A lone phenylalanine sat among the strands of the target site, in a mixed landscape of aliphatic, polar and charged side chains. The target was a cytosolic protein from Bacillaceae, and the binder was a helical miniprotein of 65 residues. All structures and binding outcomes here came from computation, and none was measured.

Target sequence: MSGIKTLLKRFRSECETSDKQEEEVLQTHYYKSMQNGTFNAVLELFSSSQYDILSESKDRGEITIRKNGTPQLFIVATVIGVRPLETAVDFKLSTDKGKILGTYSVLKAQIKNYYDVLDGKLTRVR

Starting binder: NIYKKARNFIARKFAKYFKNNFENGSIDYKQLKDYYDFLYEFYKKAKEKELLEELEEVEKLLKEN

Predicted complex (target, then binder):
Amino acid sequence: MSGIKTLLKRFRSECETSDKQEEEVLQTHYYKSMQNGTFNAVLELFSSSQYDILSESKDRGEITIRKNGTPQLFIVATVIGVRPLETAVDFKLSTDKGKILGTYSVLKAQIKNYYDVLDGKLTRVR
Amino acid sequence: NIYKKARNFIARKFAKYFKNNFENGSIDYKQLKDYYDFLYEFYKKAKEKELLEELEEVEKLLKEN
């Protein structure tokens, strides 16, 4: 694996999940749960005072959040039913600061934390 | 712009999952077309060319069926 690619990733100011992500921690989690219940579980991730919910739509499966702190994080969560009892949860995290060493690792760690909490509340199927 | 990137991310996820749901039989042609029409009009009114491009794969599926 090219060390140059790994080094360049450390300067990214955004991090998102998808099925085809190279890093396993960033691959989309699917839960054996209805979209509505999964949405509520995802919304609960952001219930503490460090988060401001900027917008939410359960019907569209969309949540946008600001995590307060230095740097501030902008978070997008999608919660989309892919089968009657299977729901995909994706995240995109970004910062309003420029490309600073260590930022990508912080964003990735946050995604891992969100998925770890969800995995404890819901049944992950893939 | 961070908000535009958020909308683009959301649009990509919707287009992908509705395409996949049609291909695996979880939704039918009418459901796919209803969702496509809704998103197309929404993105057209917002003048989001990049988001309209994300719907091209769904549009192709609709024309093939």

Each mutant was made from the parent, the best design up to that point, and compared with it. Substitutions always refer to the binder.

## Mutant 1: F22Y+F42K

F22 in helix 1 gained a hydroxyl, and F42 in helix 2 became lysine. The starting binder could not be placed reliably on the target, so neither had assignable contacts. Predicted binding stayed about the same, and the parent was retained. The mutant's placement was also uncertain.

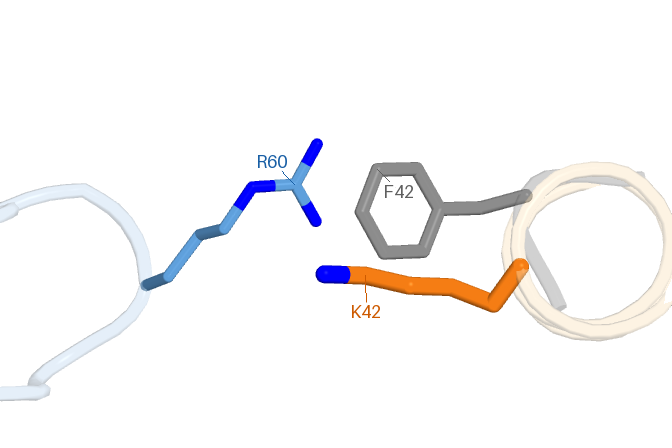
F42K is shown with target R60, with the old side chain in gray, the new one in orange and the target residue in blue. Here and below, any dashes link polar atoms that lie close in one sampled model; some don't hold up in repeat predictions, and the text doesn't count them.

## Mutant 2: F9V

In helix 1, F9, whose partners were likewise unknown, was replaced by the smaller valine. The calculation disfavored this substitution. No dependable pose emerged to explain why, although valine offers less packing surface and generally suits helices less well.

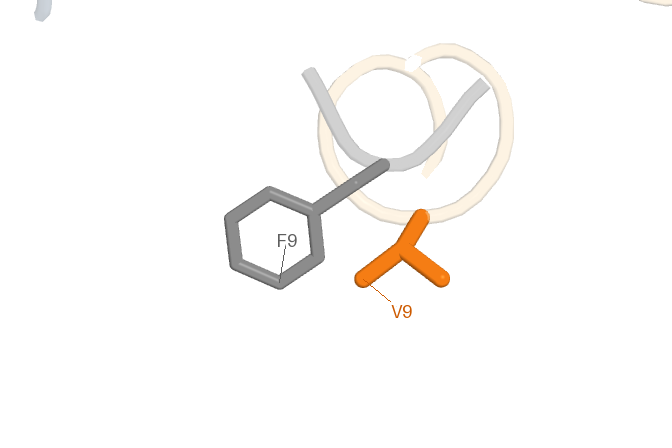
F9V is shown with the old binder laid onto the new pose and no target residue near enough to draw.

## Mutant 3: K16H+N21S

Two polar residues of helix 1, still without defined contacts, became histidine and serine. The pair was predicted to boost binding, and this mutant became the parent. The complex could now be modelled with confidence: H16 hydrogen-bonded to target D19, while S21 grazed target V82. The histidine bond may have helped locate the helix, but the two contributions were not separated.

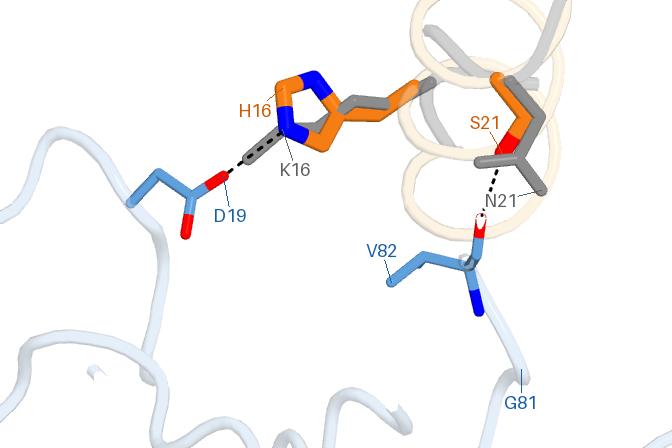
K16H and N21S are shown with target D19, G81 and V82.

## Mutant 4: E41K

This substitution reversed the charge of E41, a helix 2 residue with no consistent target contact. The calculation had no clear preference, so the parent stood. K41 found no lasting partner either, which probably explained the indifference to its charge.

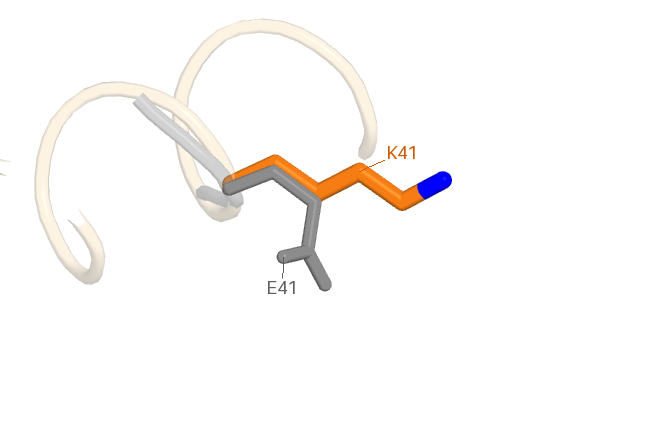
E41K is shown with no target residue in drawing range.

## Mutant 5: F14R

F14 in helix 1, which lay against target R60 and I80, became arginine. The modelled interaction got stronger, and R14 was carried forward. It still rested against target R60, despite their like charges, and formed a salt bridge with target E62. Elsewhere, binder N24 and S26 gained hydrogen bonds to the backbone of target V82, and N24 settled against target R83. Arginine plausibly suited this spot because its long stem can pack while its tip reaches an acid.

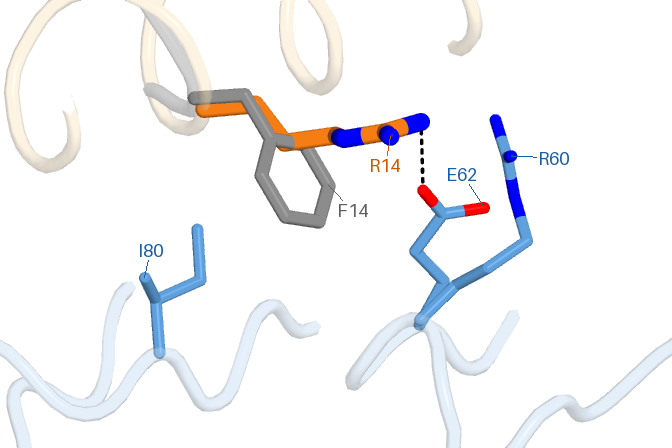
F14R is shown with target R60, E62 and I80.

## Mutant 6: N20I

Isoleucine replaced N20, a helix 1 residue that only brushed target D19. The calculation strongly favored this mutant, making it the new parent. I20 packed against target V82, and binder H16 now nestled against target D19 as well as bonding to it. Covering a nonpolar valine with another nonpolar side chain shields both from water, a likely source of the gain.

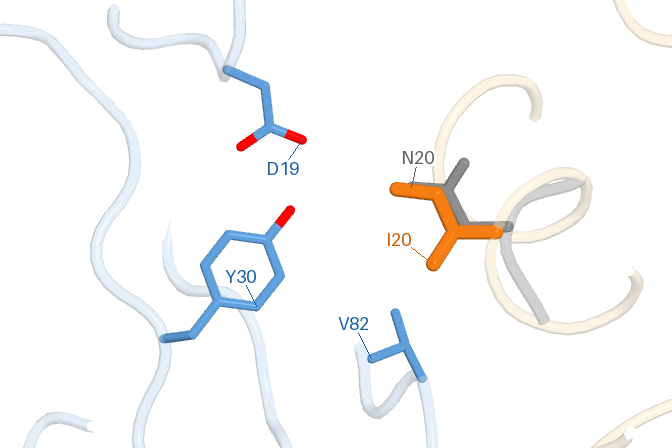
N20I is shown with target D19, Y30 and V82.

## Mutant 7: R12K+H16N

Both substitutions fell in helix 1. Binder R12 had formed a salt bridge with target E16 while lying near the positive target K92, and H16 had bonded to and packed against target D19. Predicted binding fell sharply, and the pair was dropped. K12 kept the salt bridge, but N16 scarcely reached target D19. Binder Y17 also lost its packing against target D90, and binder E54 its salt bridge with target K20. The loosened hold on D19 was a plausible cause, though neither substitution was tested alone.

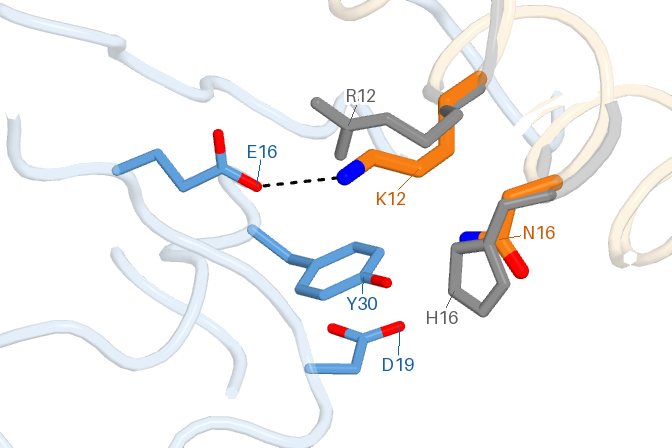
R12K and H16N are shown with target E16, D19 and Y30.

## Mutant 8: F9L

Leucine took the place of F9, which in this parent spread across target E16, V76, T78, D90, F91 and K92. The modelled interaction weakened. L9 reached only V76 and K92 of that patch. Binder K13 gained a salt bridge with target E16, but those from binder K5 to target E14 and binder R14 to target E62 disappeared. Together with F9V, this suggested that smaller aliphatic groups could not match the broad ring's coverage of the strands.

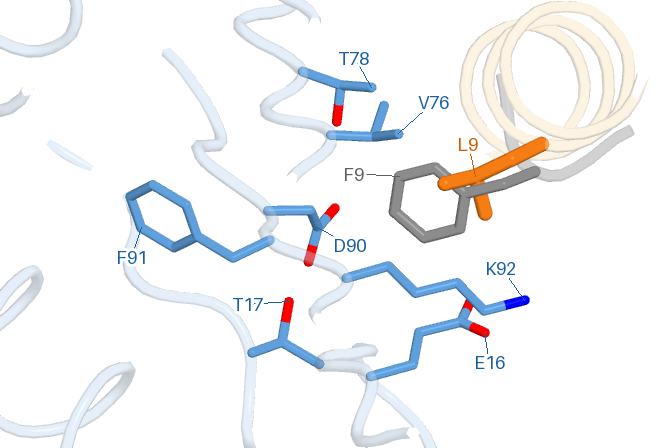
F9L is shown with target E16, T17, V76, T78, D90, F91 and K92.

## Mutant 9: R12E

Binder R12, paired with target E16 and close to target K92, had its charge reversed. The substitution was predicted to diminish binding, so arginine stayed. E12 put a negative charge beside target E16. Turning that attraction into repulsion apparently outweighed any relief from removing a positive charge near the target lysine.

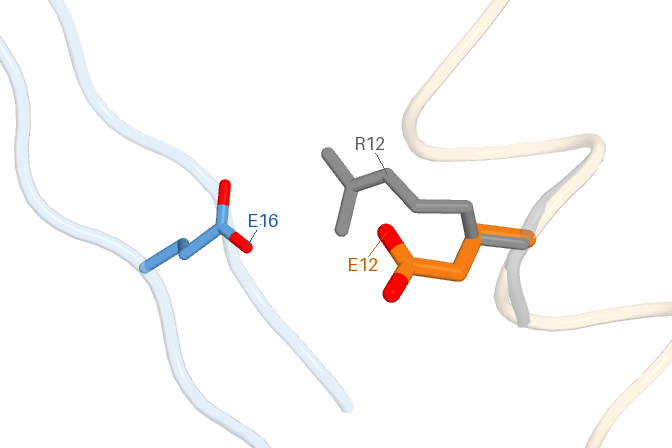
R12E is shown with target E16.

## Mutant 10: Y17H

Y17 in helix 1 became histidine. The tyrosine had lain against target Y30, I80, V82, A88 and D90, and had hydrogen-bonded to D90. This mutant was heavily disfavored by the calculation. H17 kept the other packing partners and hydrogen-bonded to target Y30, but lost D90, and the salt bridge from binder E54 to target K20 also went. Tyrosine's length probably let it cover the nonpolar patch and reach the aspartate at once.

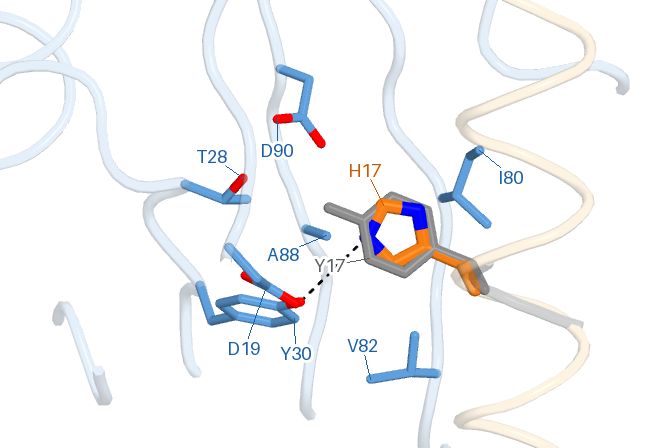
Y17H is shown with target D19, T28, Y30, I80, V82, A88 and D90.

## Mutant 11: S26D

Aspartate replaced S26, a binder loop residue hydrogen-bonded to the backbone of target V82. Modelled binding declined, and serine was kept. D26 made only glancing contact with target V82, R83 and P84. A serine hydroxyl can donate a hydrogen bond, whereas a charged carboxylate cannot and is costly to remove from water, which may explain the result.

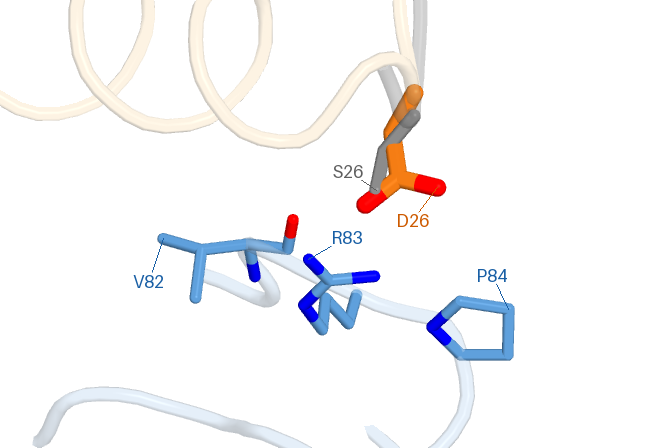
S26D is shown with target V82, R83 and P84.

## Mutant 12: I10E

I10 in helix 1, which sat against target E62 and V76, was exchanged for glutamate. The calculation favored the parent. E10 touched target E62 and T78 but no longer V76, and binder R14 lost its salt bridge with target E62. The acid probably gave up useful nonpolar packing while disturbing the neighboring charge pair.

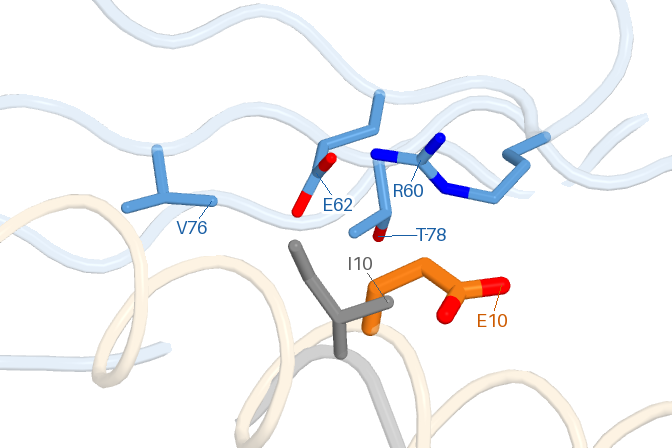
I10E is shown with target R60, E62, V76 and T78.

## Mutant 13: I20T

I20, the packing partner of target V82, became threonine, which is similarly branched but smaller and more polar. The modelled interaction got weaker. T20 still contacted V82, although binder E54 lost its salt bridge with target K20. Since isoleucine outranked both asparagine and threonine, nonpolar bulk seemed to matter here beyond simply making contact.

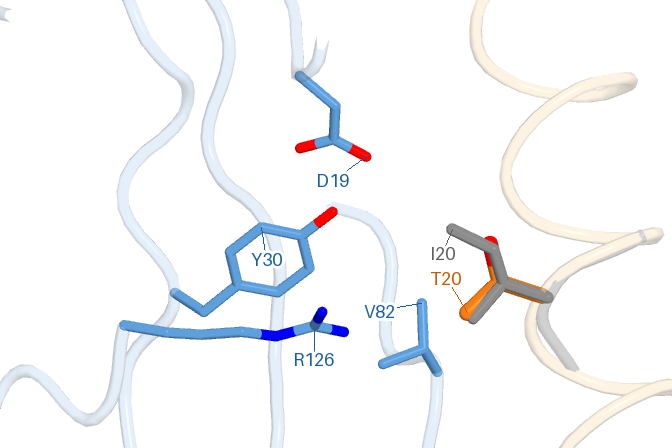
I20T is shown with target D19, Y30, V82 and R126.

## Mutant 14: I2N

Near the start of helix 1, I2 leaned on target F74, the site's lone phenylalanine. Replacing it with asparagine was predicted to reduce binding, and the parent stood. N2 still met the ring, and binder A6 gained contact with target V76, so the contacts alone did not explain the decline. A polar amide was presumably a poorer match for the aromatic surface.

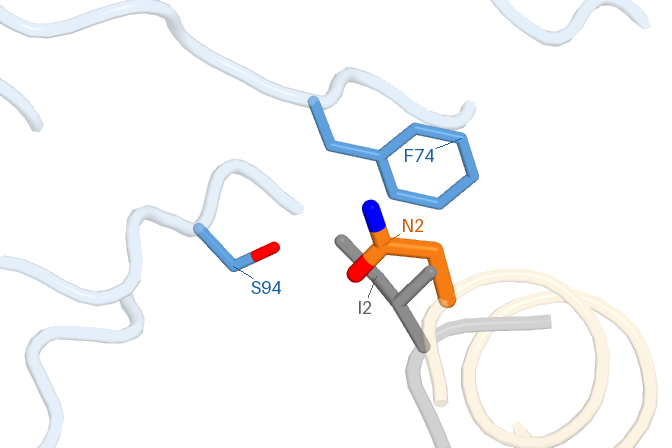
I2N is shown with target F74 and S94.

## Mutant 15: H16E

Glutamate was substituted for H16, which had been hydrogen-bonded and packed against target D19. A large loss of binding was predicted. The new carboxylate lay near that of D19, and binder E57 lost its salt bridge with target K20. Repulsion likely compounded the loss of the histidine's contacts, consistent with the earlier mutant containing H16N, which had also given them up.

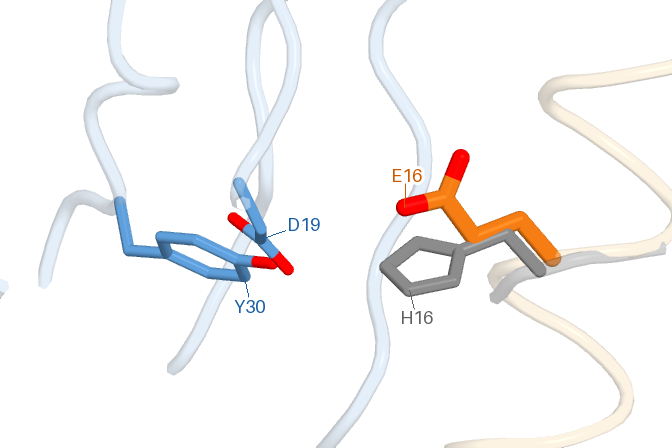
H16E is shown with target D19 and Y30.

## Mutant 16: Y35K

Y35 in helix 2, which had no persistent contact with the target, became lysine. The calculation favored the substitution, and the mutant became the parent. K35 did not engage the target either. An unfavorable approach between binder E50 and target E16 disappeared, but the contacts offered no direct explanation for the gain.

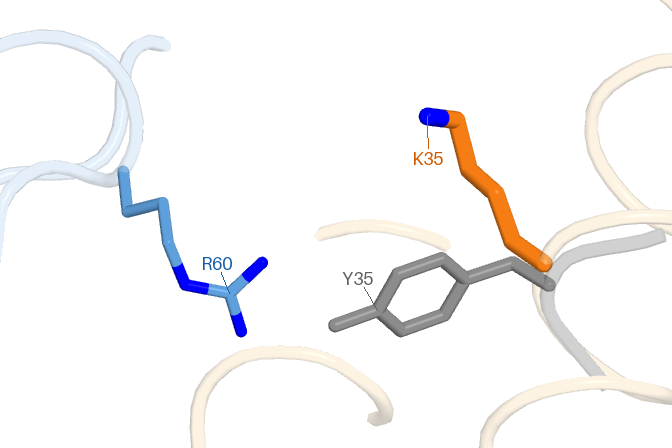
Y35K is shown with target R60.

## Mutant 17: S21A+D28T

S21, by now hydrogen-bonded to the backbone of target V82, lost its hydroxyl, while D28, a binder loop residue with no regular target partner, became threonine. The modelled interaction got much weaker, and neither substitution was kept. A21 packed against target V82 without the bond, binder T28 remained unengaged, and binder Y17 gained a hydrogen bond to the target's own T28. The missing serine bond was a reasonable suspect, but an effect of D28T on the loop could not be excluded.

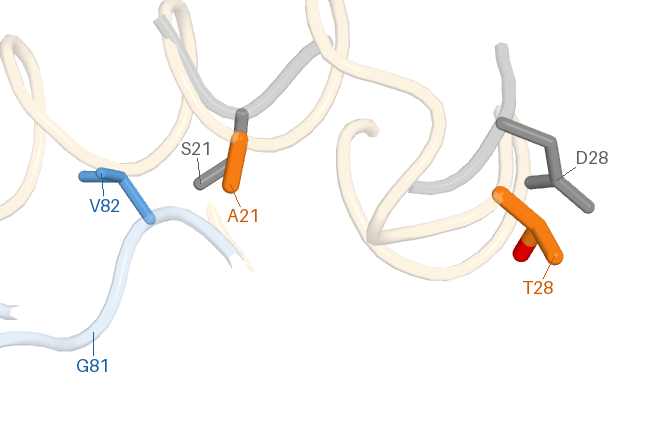
S21A and D28T are shown with target G81 and V82.

## Mutant 18: E56K

In helix 3, E56 had no stable target contact and was switched to lysine. Predicted binding was essentially unchanged, so the parent was retained. K56 also lacked a partner. Binder N24 gained a hydrogen bond to target R83 while binder S21 lost its bond to target V82, shifts that may have offset each other.

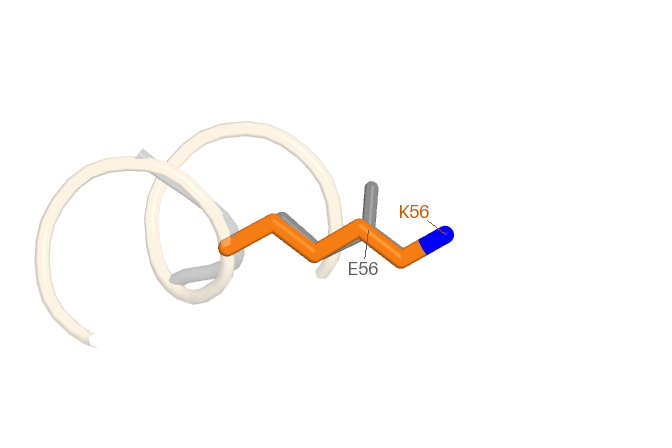
E56K is shown with no target residue close enough to draw.

## The best design and what the target favored

The best design was mutant 16, which carried F14R+K16H+N20I+N21S+Y35K. The calculation favored it over the start by a wide margin, and its interface was modelled with confidence.

Final binder: NIYKKARNFIARKRAHYFKISFENGSIDYKQLKDKYDFLYEFYKKAKEKELLEELEEVEKLLKEN

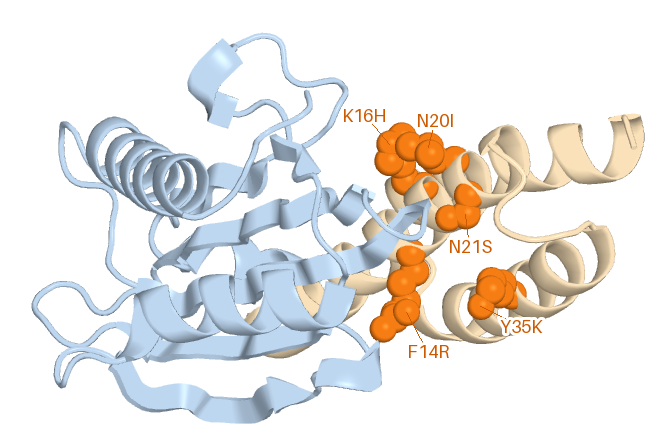
The whole final complex is shown with the target in pale blue, the binder in pale orange and the side chains that differ from the start as orange spheres.

The predictions favored a binder that laid helix 1 across the target's strands, with large aromatic side chains at its center: F9 over the patch around target V76 and T78, and Y17 spanning target Y30, I80, V82 and D90. Around them, isoleucine was preferred at binder positions 2, 10 and 20, against target F74, V76 and V82 respectively.

Among polar contacts, the predictions favored partners for the target's acids: binder R12 for E16, H16 for D19 and R14 for E62. They also favored small hydroxyl side chains near the backbone of target V82, at binder position 26 and, less certainly, 21. Binder K5, K13 and E57 formed salt bridges with target E14, D90 and K20, and binder N24 bonded to the V82 backbone, but these positions were never varied.

The calculation disfavored shrinking the central aromatics, making the isoleucines polar, and placing acids at binder positions 10, 12, 16 or 26. Away from the interface, added lysines mostly made little predicted difference, with Y35K the favored exception.